Recognition of a bacterial YdeI/OmpD-associated protein by a nanobody

A helical serine stands out in this site on a bacterial YdeI/OmpD-associated family protein, because both CDR3 and the framework of the starting nanobody converge on it. All structures described here, and all changes in binding, are computational estimates rather than measurements.

Target sequence: MASTNRRDKNGRLKRKPVEMTPDIKQALESAGLRADFDHRPPHQRNEYVAWVTRADHPDIRAKRLNQMLDELGKGGLYMRADDPASRK

Starting nanobody: QLQLVESGGGLVQAGGSMRLSCAASGFTYFKAMGWHRQAPGKQRELVAKIFSGRPSYDDSVKGRFTISRDNTKNTVYLQMNSLKVEDTAVYYCAALEFTPTAIPAYWGQGTQVTVSS

Co-folded model of the target and the binder:
């Protein structure tokens, strides 16, 4: 999730993107879900990455990453809630 | 060490067909398996995938390529029909495993597909 413009027209910082970790990047690319992730709004992309990376145990991190991958794969879901804009 | 091994590549005339295979060494359940390709000087791109049993395809290959999976052999196949010169690339198999504590990704070494006019 690279950002090419970090300021709005008034010079104020936009919400800073959360840096994607190698395990998330590799999972998205290997599963062929990178485009699905990139097409999500920035707040969803940032929250997914933050949510996965703030897990404090490997089993929790794996479960969160798996949920993100499933929601991207199915479409129409975000954090277990309906997301009509990503419906396939 | 788990490895993915591609086979089936080679030289084929435009309009021809070719089938690629990708076998995982050992037995592991994969949440996703698929094919990517990289032409010289280009970025690696998704061709086809099976994610949670659902196949999907890049628009450039829809109707010409078919991905399938044999779960009893832990193998994924790519049937490529109506091949075009622009399909020339190194084709890489990719897989995503799910374990209770990690979601590791695996990539094969690649197999060359060359389509001549």

Numbering runs sequentially along each chain and follows no antibody scheme. The target serine, S30, is followed by A31, G32 and L33, while a neighboring helix presents N66, L69 and D70. Each step mutates the reference, the best design so far, which at first is the starting nanobody.

Step 1. The mutation is A32→M; relative to the reference, predicted binding deteriorates sharply. This CDR1 alanine rests against target A31, whereas the methionine variant has no reliable bound arrangement. The longer side chain may be hard to accommodate in these surroundings.

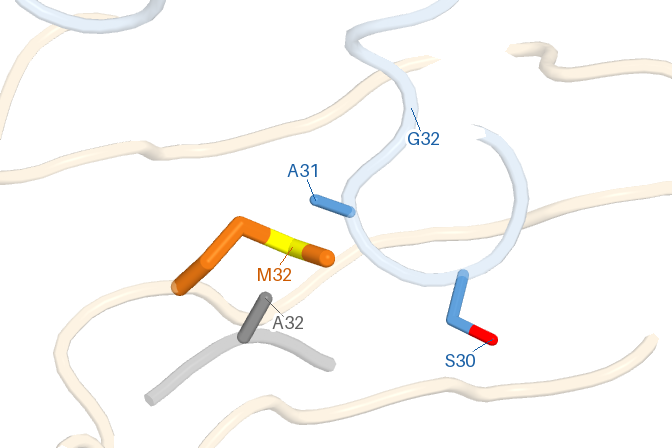
A32→M is shown with the old side chain in gray, the new one in orange, and target S30, A31 and G32 in blue. Each close-up shows one of several predicted models, with close polar atoms joined by dashes; the text goes by what most predictions agree on, which may be fewer bonds.

Step 2. Binding is examined for A95→Q, and the computed result is a large loss. The backbone of this CDR3 alanine hydrogen-bonds to target S30, and the variant cannot be placed with confidence. Since the bond needs no side chain, extra bulk may only hinder the close approach.

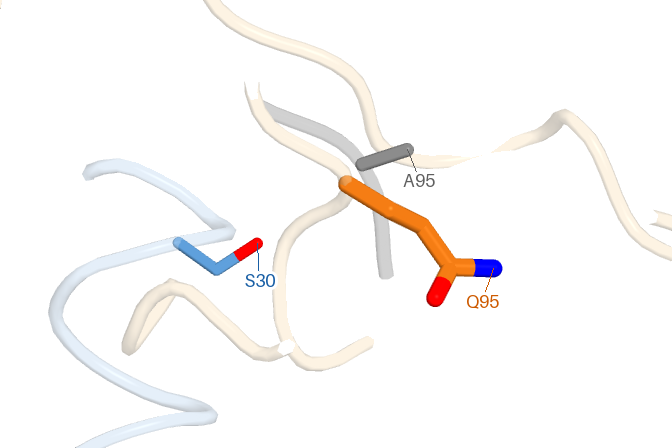
A95→Q is overlaid on the reference pose beside target S30.

Step 3. With A32→M + F98→Q, the nanobody is predicted to bind more loosely. M32 touches target S30 and A31, and Q98 in CDR3 lies against target N66 as the phenylalanine does. Binder H36 gains a hydrogen bond to the target S30 backbone and binder K49 reaches A31, but binder W107 leaves target E29. These contacts do not readily explain the decline.

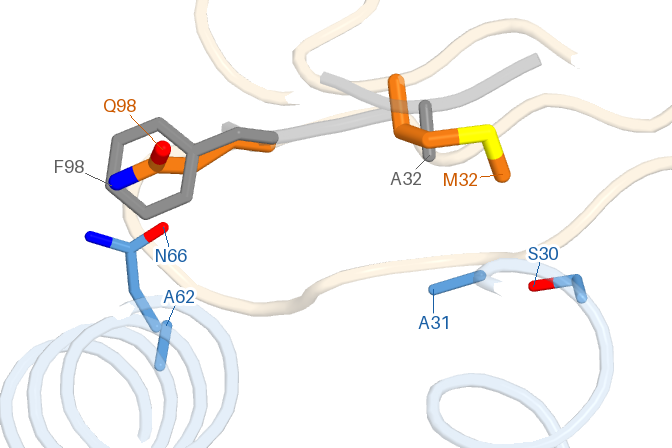
A32→M + F98→Q appears with target S30, A31, A62 and N66.

Step 4. The mutations are A95→S + F98→K; modelled binding falls far below the reference. The original residues meet target S30 and N66, respectively, and no dependable complex emerges with their replacements. Neither the added hydroxyl nor the positive charge can be blamed separately.

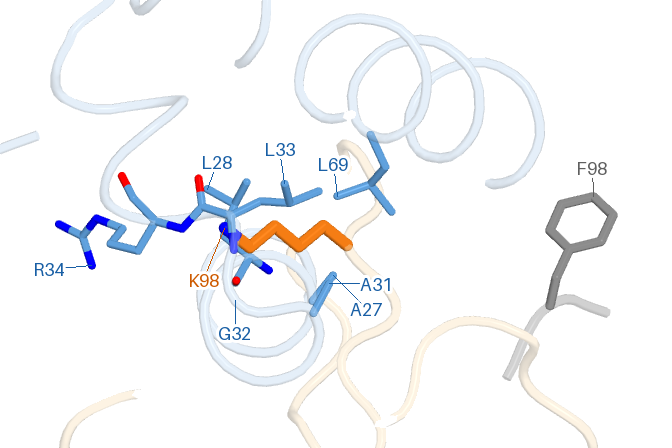
F98→K is superimposed on the reference pose, with target A27, A31, L33 and L69 among the residues drawn.

Step 5. Examined alone, F98→Q gives a large predicted loss. The aromatic ring against target N66 is removed, and the binding geometry becomes uncertain. Both single mutations fare worse than their combination in step 3, so their effects do not simply add.

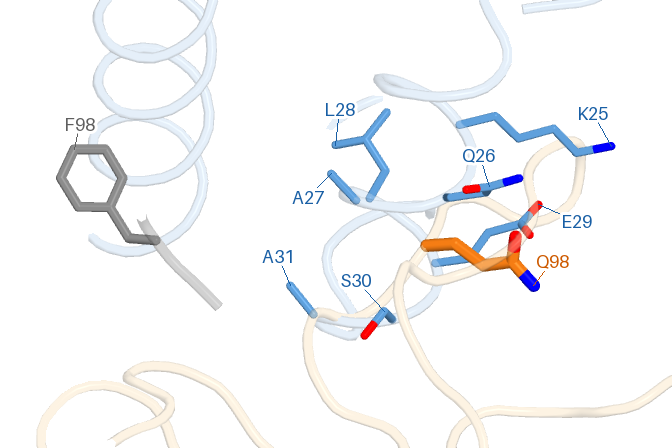
F98→Q is laid onto the reference pose with target residues K25 through A31.

Step 6. Carrying Y29→D + A32→M, the nanobody is expected to bind much more loosely. Binder Y29 in CDR1 has no lasting target contact, A32 touches target A31, and the variant finds no convincing placement. Methionine alone fares similarly, leaving the aspartate's effect unclear.

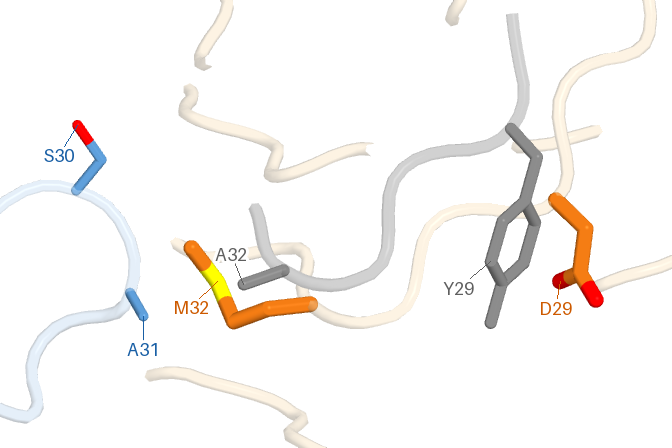
Y29→D + A32→M is shown with target S30 and A31.

Step 7. The mutations are F51→W + P100→N; computed binding deteriorates greatly. F51 in CDR2 fits among target A31, L33, L69, D70 and G73, while P100 in CDR3 grazes target P58, D59 and A62. The variant's pose is unresolved. An oversized ring or a loop freed from proline's constraint could be responsible.

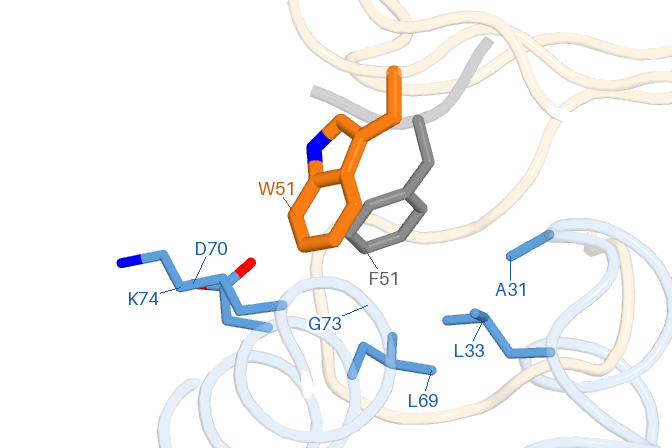
F51→W is overlaid on the reference pose among target A31, L33, L69, D70, G73 and K74.

Step 8. Binding is assessed for F51→V, and the prediction is a large loss. The phenylalanine's broad contact gives way to an uncertain complex. Valine, short and branched near the backbone, may fail to reach the nonpolar surface of target L33 and L69.

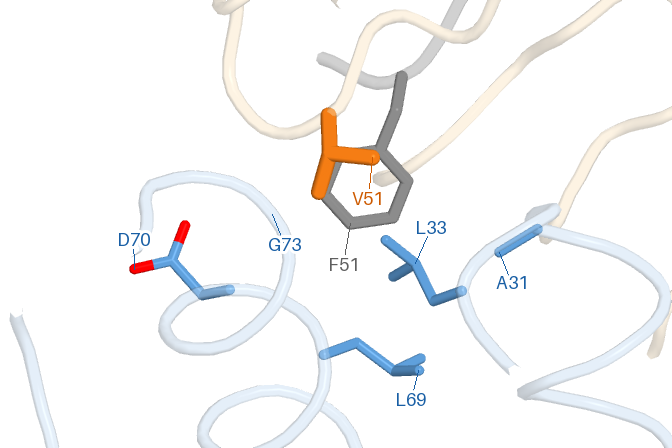
F51→V appears with target A31, L33, L69, D70 and G73.

Step 9. With S52→R in place, the nanobody is predicted to bind far more weakly. This CDR2 serine only brushes target D70. Arginine could in principle pair with that carboxylate, yet no trustworthy pose results, perhaps for lack of room.

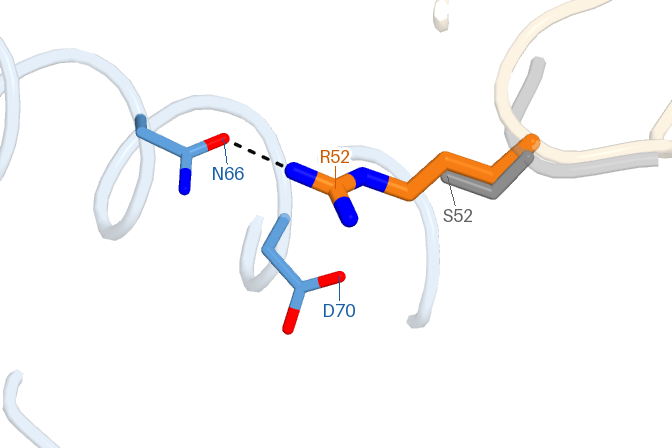
S52→R is shown near target N66 and D70.

Step 10. The mutations are F51→L + F98→Q; predicted binding improves, and the pair enters the reference. L51 keeps a narrower contact, on target L33, and the amide of Q98 hydrogen-bonds to target N66. Binder K31 now meets target L69, and binder H36 bonds to the target S30 backbone. Comparison with step 5 shows that leucine helps when Q98 is present, possibly by letting the interface settle differently while retaining nonpolar reach. Leucine is not tested alone.

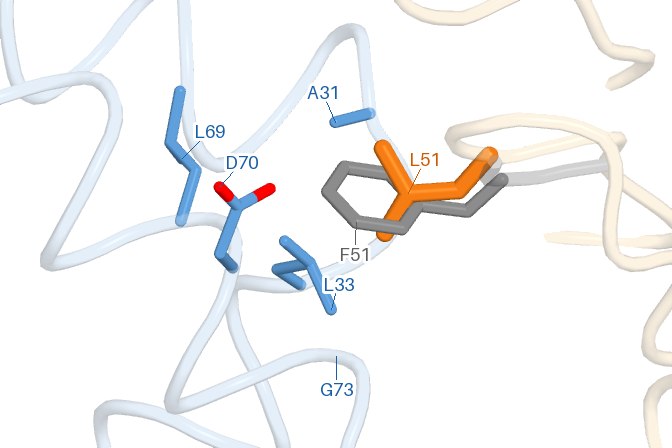
F51→L is drawn among target A31, L33, L69, D70 and G73.

Step 11. Binding is examined for F30→I, and the computed result is a gain, which is carried forward. Neither side chain at this CDR1 position touches the target steadily. Elsewhere, binder A32 parts from target A31 and binder I103 from target A62. The contacts do not explain the gain, though an effect on loop shape is conceivable.

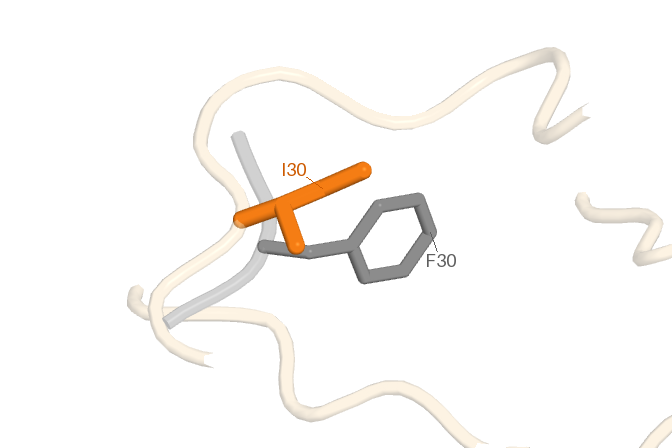
F30→I is shown with no target residue close enough to draw.

Step 12. Given A94→Y, the nanobody is modelled as binding much more loosely. The CDR3 alanine rests on target S30; tyrosine touches both S30 and A31 and hydrogen-bonds to the S30 backbone. However, the hydrogen bonds from binder K49 to target G32 and from binder A95 to S30 disappear, and binder L96 leaves target A27. The large ring seems to make its contacts at its neighbors' expense.

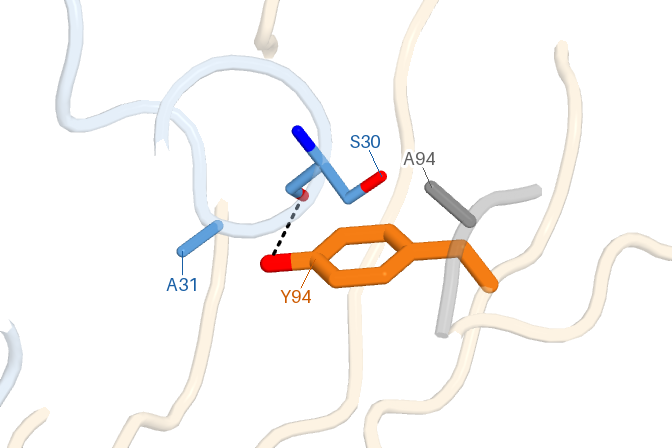
A94→Y appears beside target S30 and A31.

Step 13. The mutation is P100→M; relative to the reference, expected binding drops steeply. The proline only skims target P58, D59 and A62, yet the variant has no well-defined bound position. Its ring may matter mainly for holding CDR3 in shape.

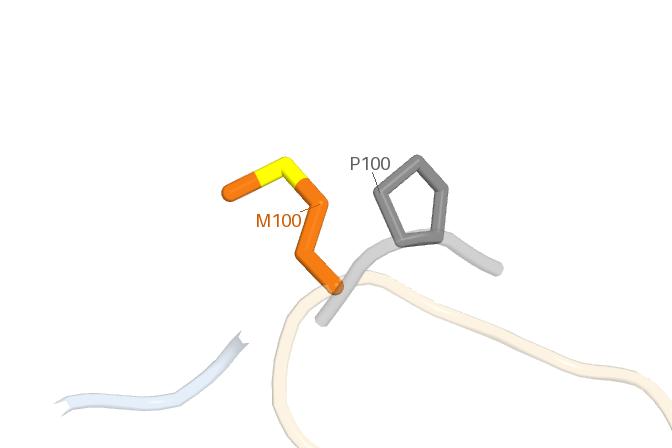
P100→M is overlaid on the reference pose, with no target residue near enough to draw.

Step 14. Examined in the current background, A32→M gives a predicted gain and joins the reference. The alanine here has no steady target contact, whereas methionine reaches target S30 and A31. Binder K49 loses its bond to target G32, and binder A94 its contact with S30. The contrast with step 1 suggests that I30, L51 and Q98, in some combination, leave a space that methionine can fill.

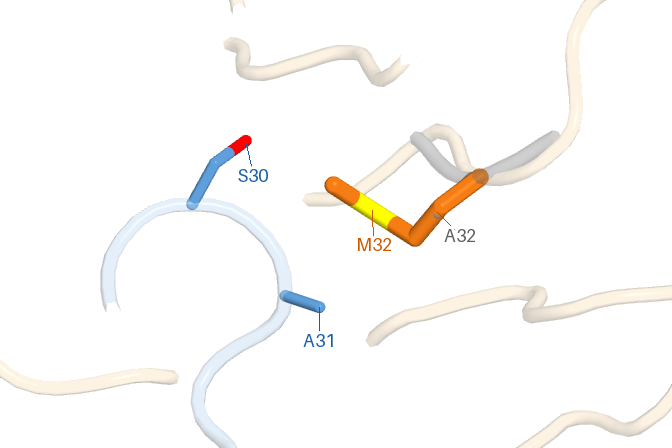
A32→M is shown against target S30 and A31.

Step 15. With M32→F, the nanobody is predicted to bind more loosely. Phenylalanine meets target S30 and A31 just as methionine does, so the contacts offer no explanation. A flexible chain may follow this surface better than a rigid ring.

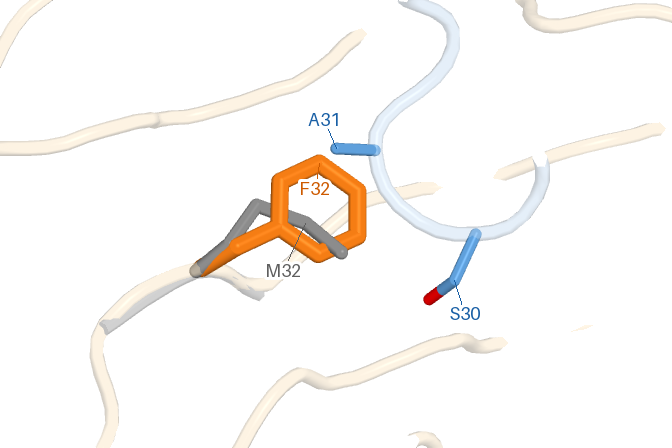
M32→F is drawn beside target S30 and A31.

Step 16. The mutations are L51→H + L96→T; computed binding deteriorates severely. L51 now lies lightly against target L33, L69 and G73, and L96 in CDR3 covers target A27 and S30. The variant cannot be positioned reliably. Both replacements bring polarity to largely nonpolar contacts, a plausible cost that cannot be divided between them.

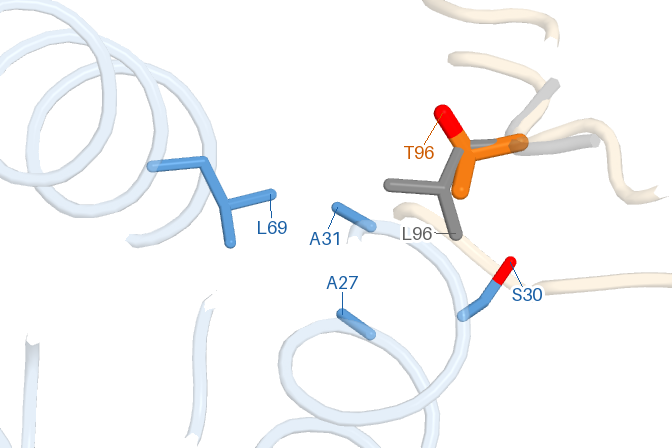
L96→T is laid onto the reference pose with target A27, S30, A31 and L69.

Step 17. Binding is assessed for M32→H + K49→S, and the prediction is a large loss. H32 keeps methionine's contact with target A31 but misses S30. K49 in CDR2 hydrogen-bonds to the target A31 backbone, while the short serine scarcely reaches that residue. Either loss may contribute.

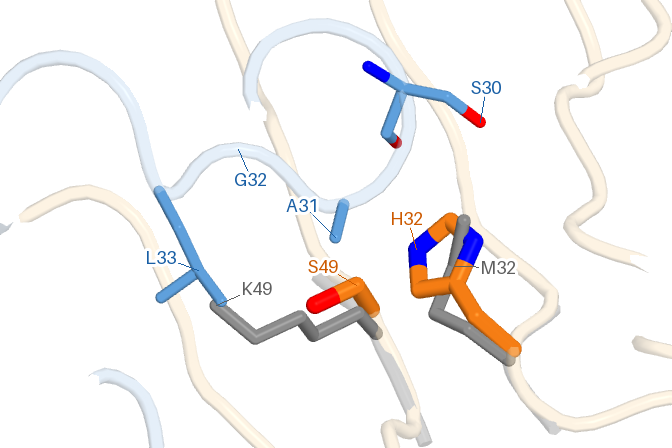
M32→H + K49→S appears with target S30, A31, G32 and L33.

The best design of the series is that of step 14, carrying F30→I + A32→M + F51→L + F98→Q. It is predicted to bind far better than the starting nanobody, and its interface is modelled with confidence.

Final sequence: QLQLVESGGGLVQAGGSMRLSCAASGFTYIKMMGWHRQAPGKQRELVAKILSGRPSYDDSVKGRFTISRDNTKNTVYLQMNSLKVEDTAVYYCAALEQTPTAIPAYWGQGTQVTVSS

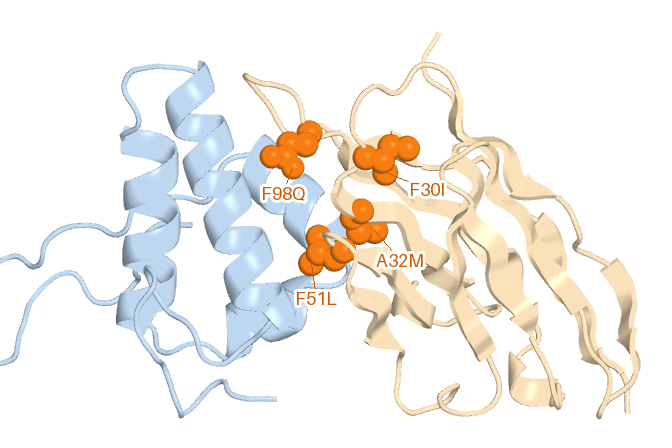
The whole final complex shows the target in pale blue and the binder in pale orange, with side chains that differ from the start as orange spheres.

The predictions favor a binder that encloses target S30 and A31 with flexible nonpolar side chains and hydrogen bonds. Binder M32, L96 and W107 supply the packing, while H36, K49 and the backbone of A95 supply the bonds. Along the neighboring helix, polar groups find polar partners: binder K31 and Q98 bond to target N66, and target D70 takes a salt bridge from K31 and a hydrogen bond from binder S52. The nonpolar binder I103 covers target L65 and L69.

Within the binder, the predictions also favor alanine at 94 and 95, proline at 100, isoleucine at 30, and leucine at 51 together with Q98. They disfavor bulk at 52, 94 and 95 and a ring at 32. M32 and Q98 are favored only in combination with other mutations, since each alone weakens the starting nanobody's predicted binding.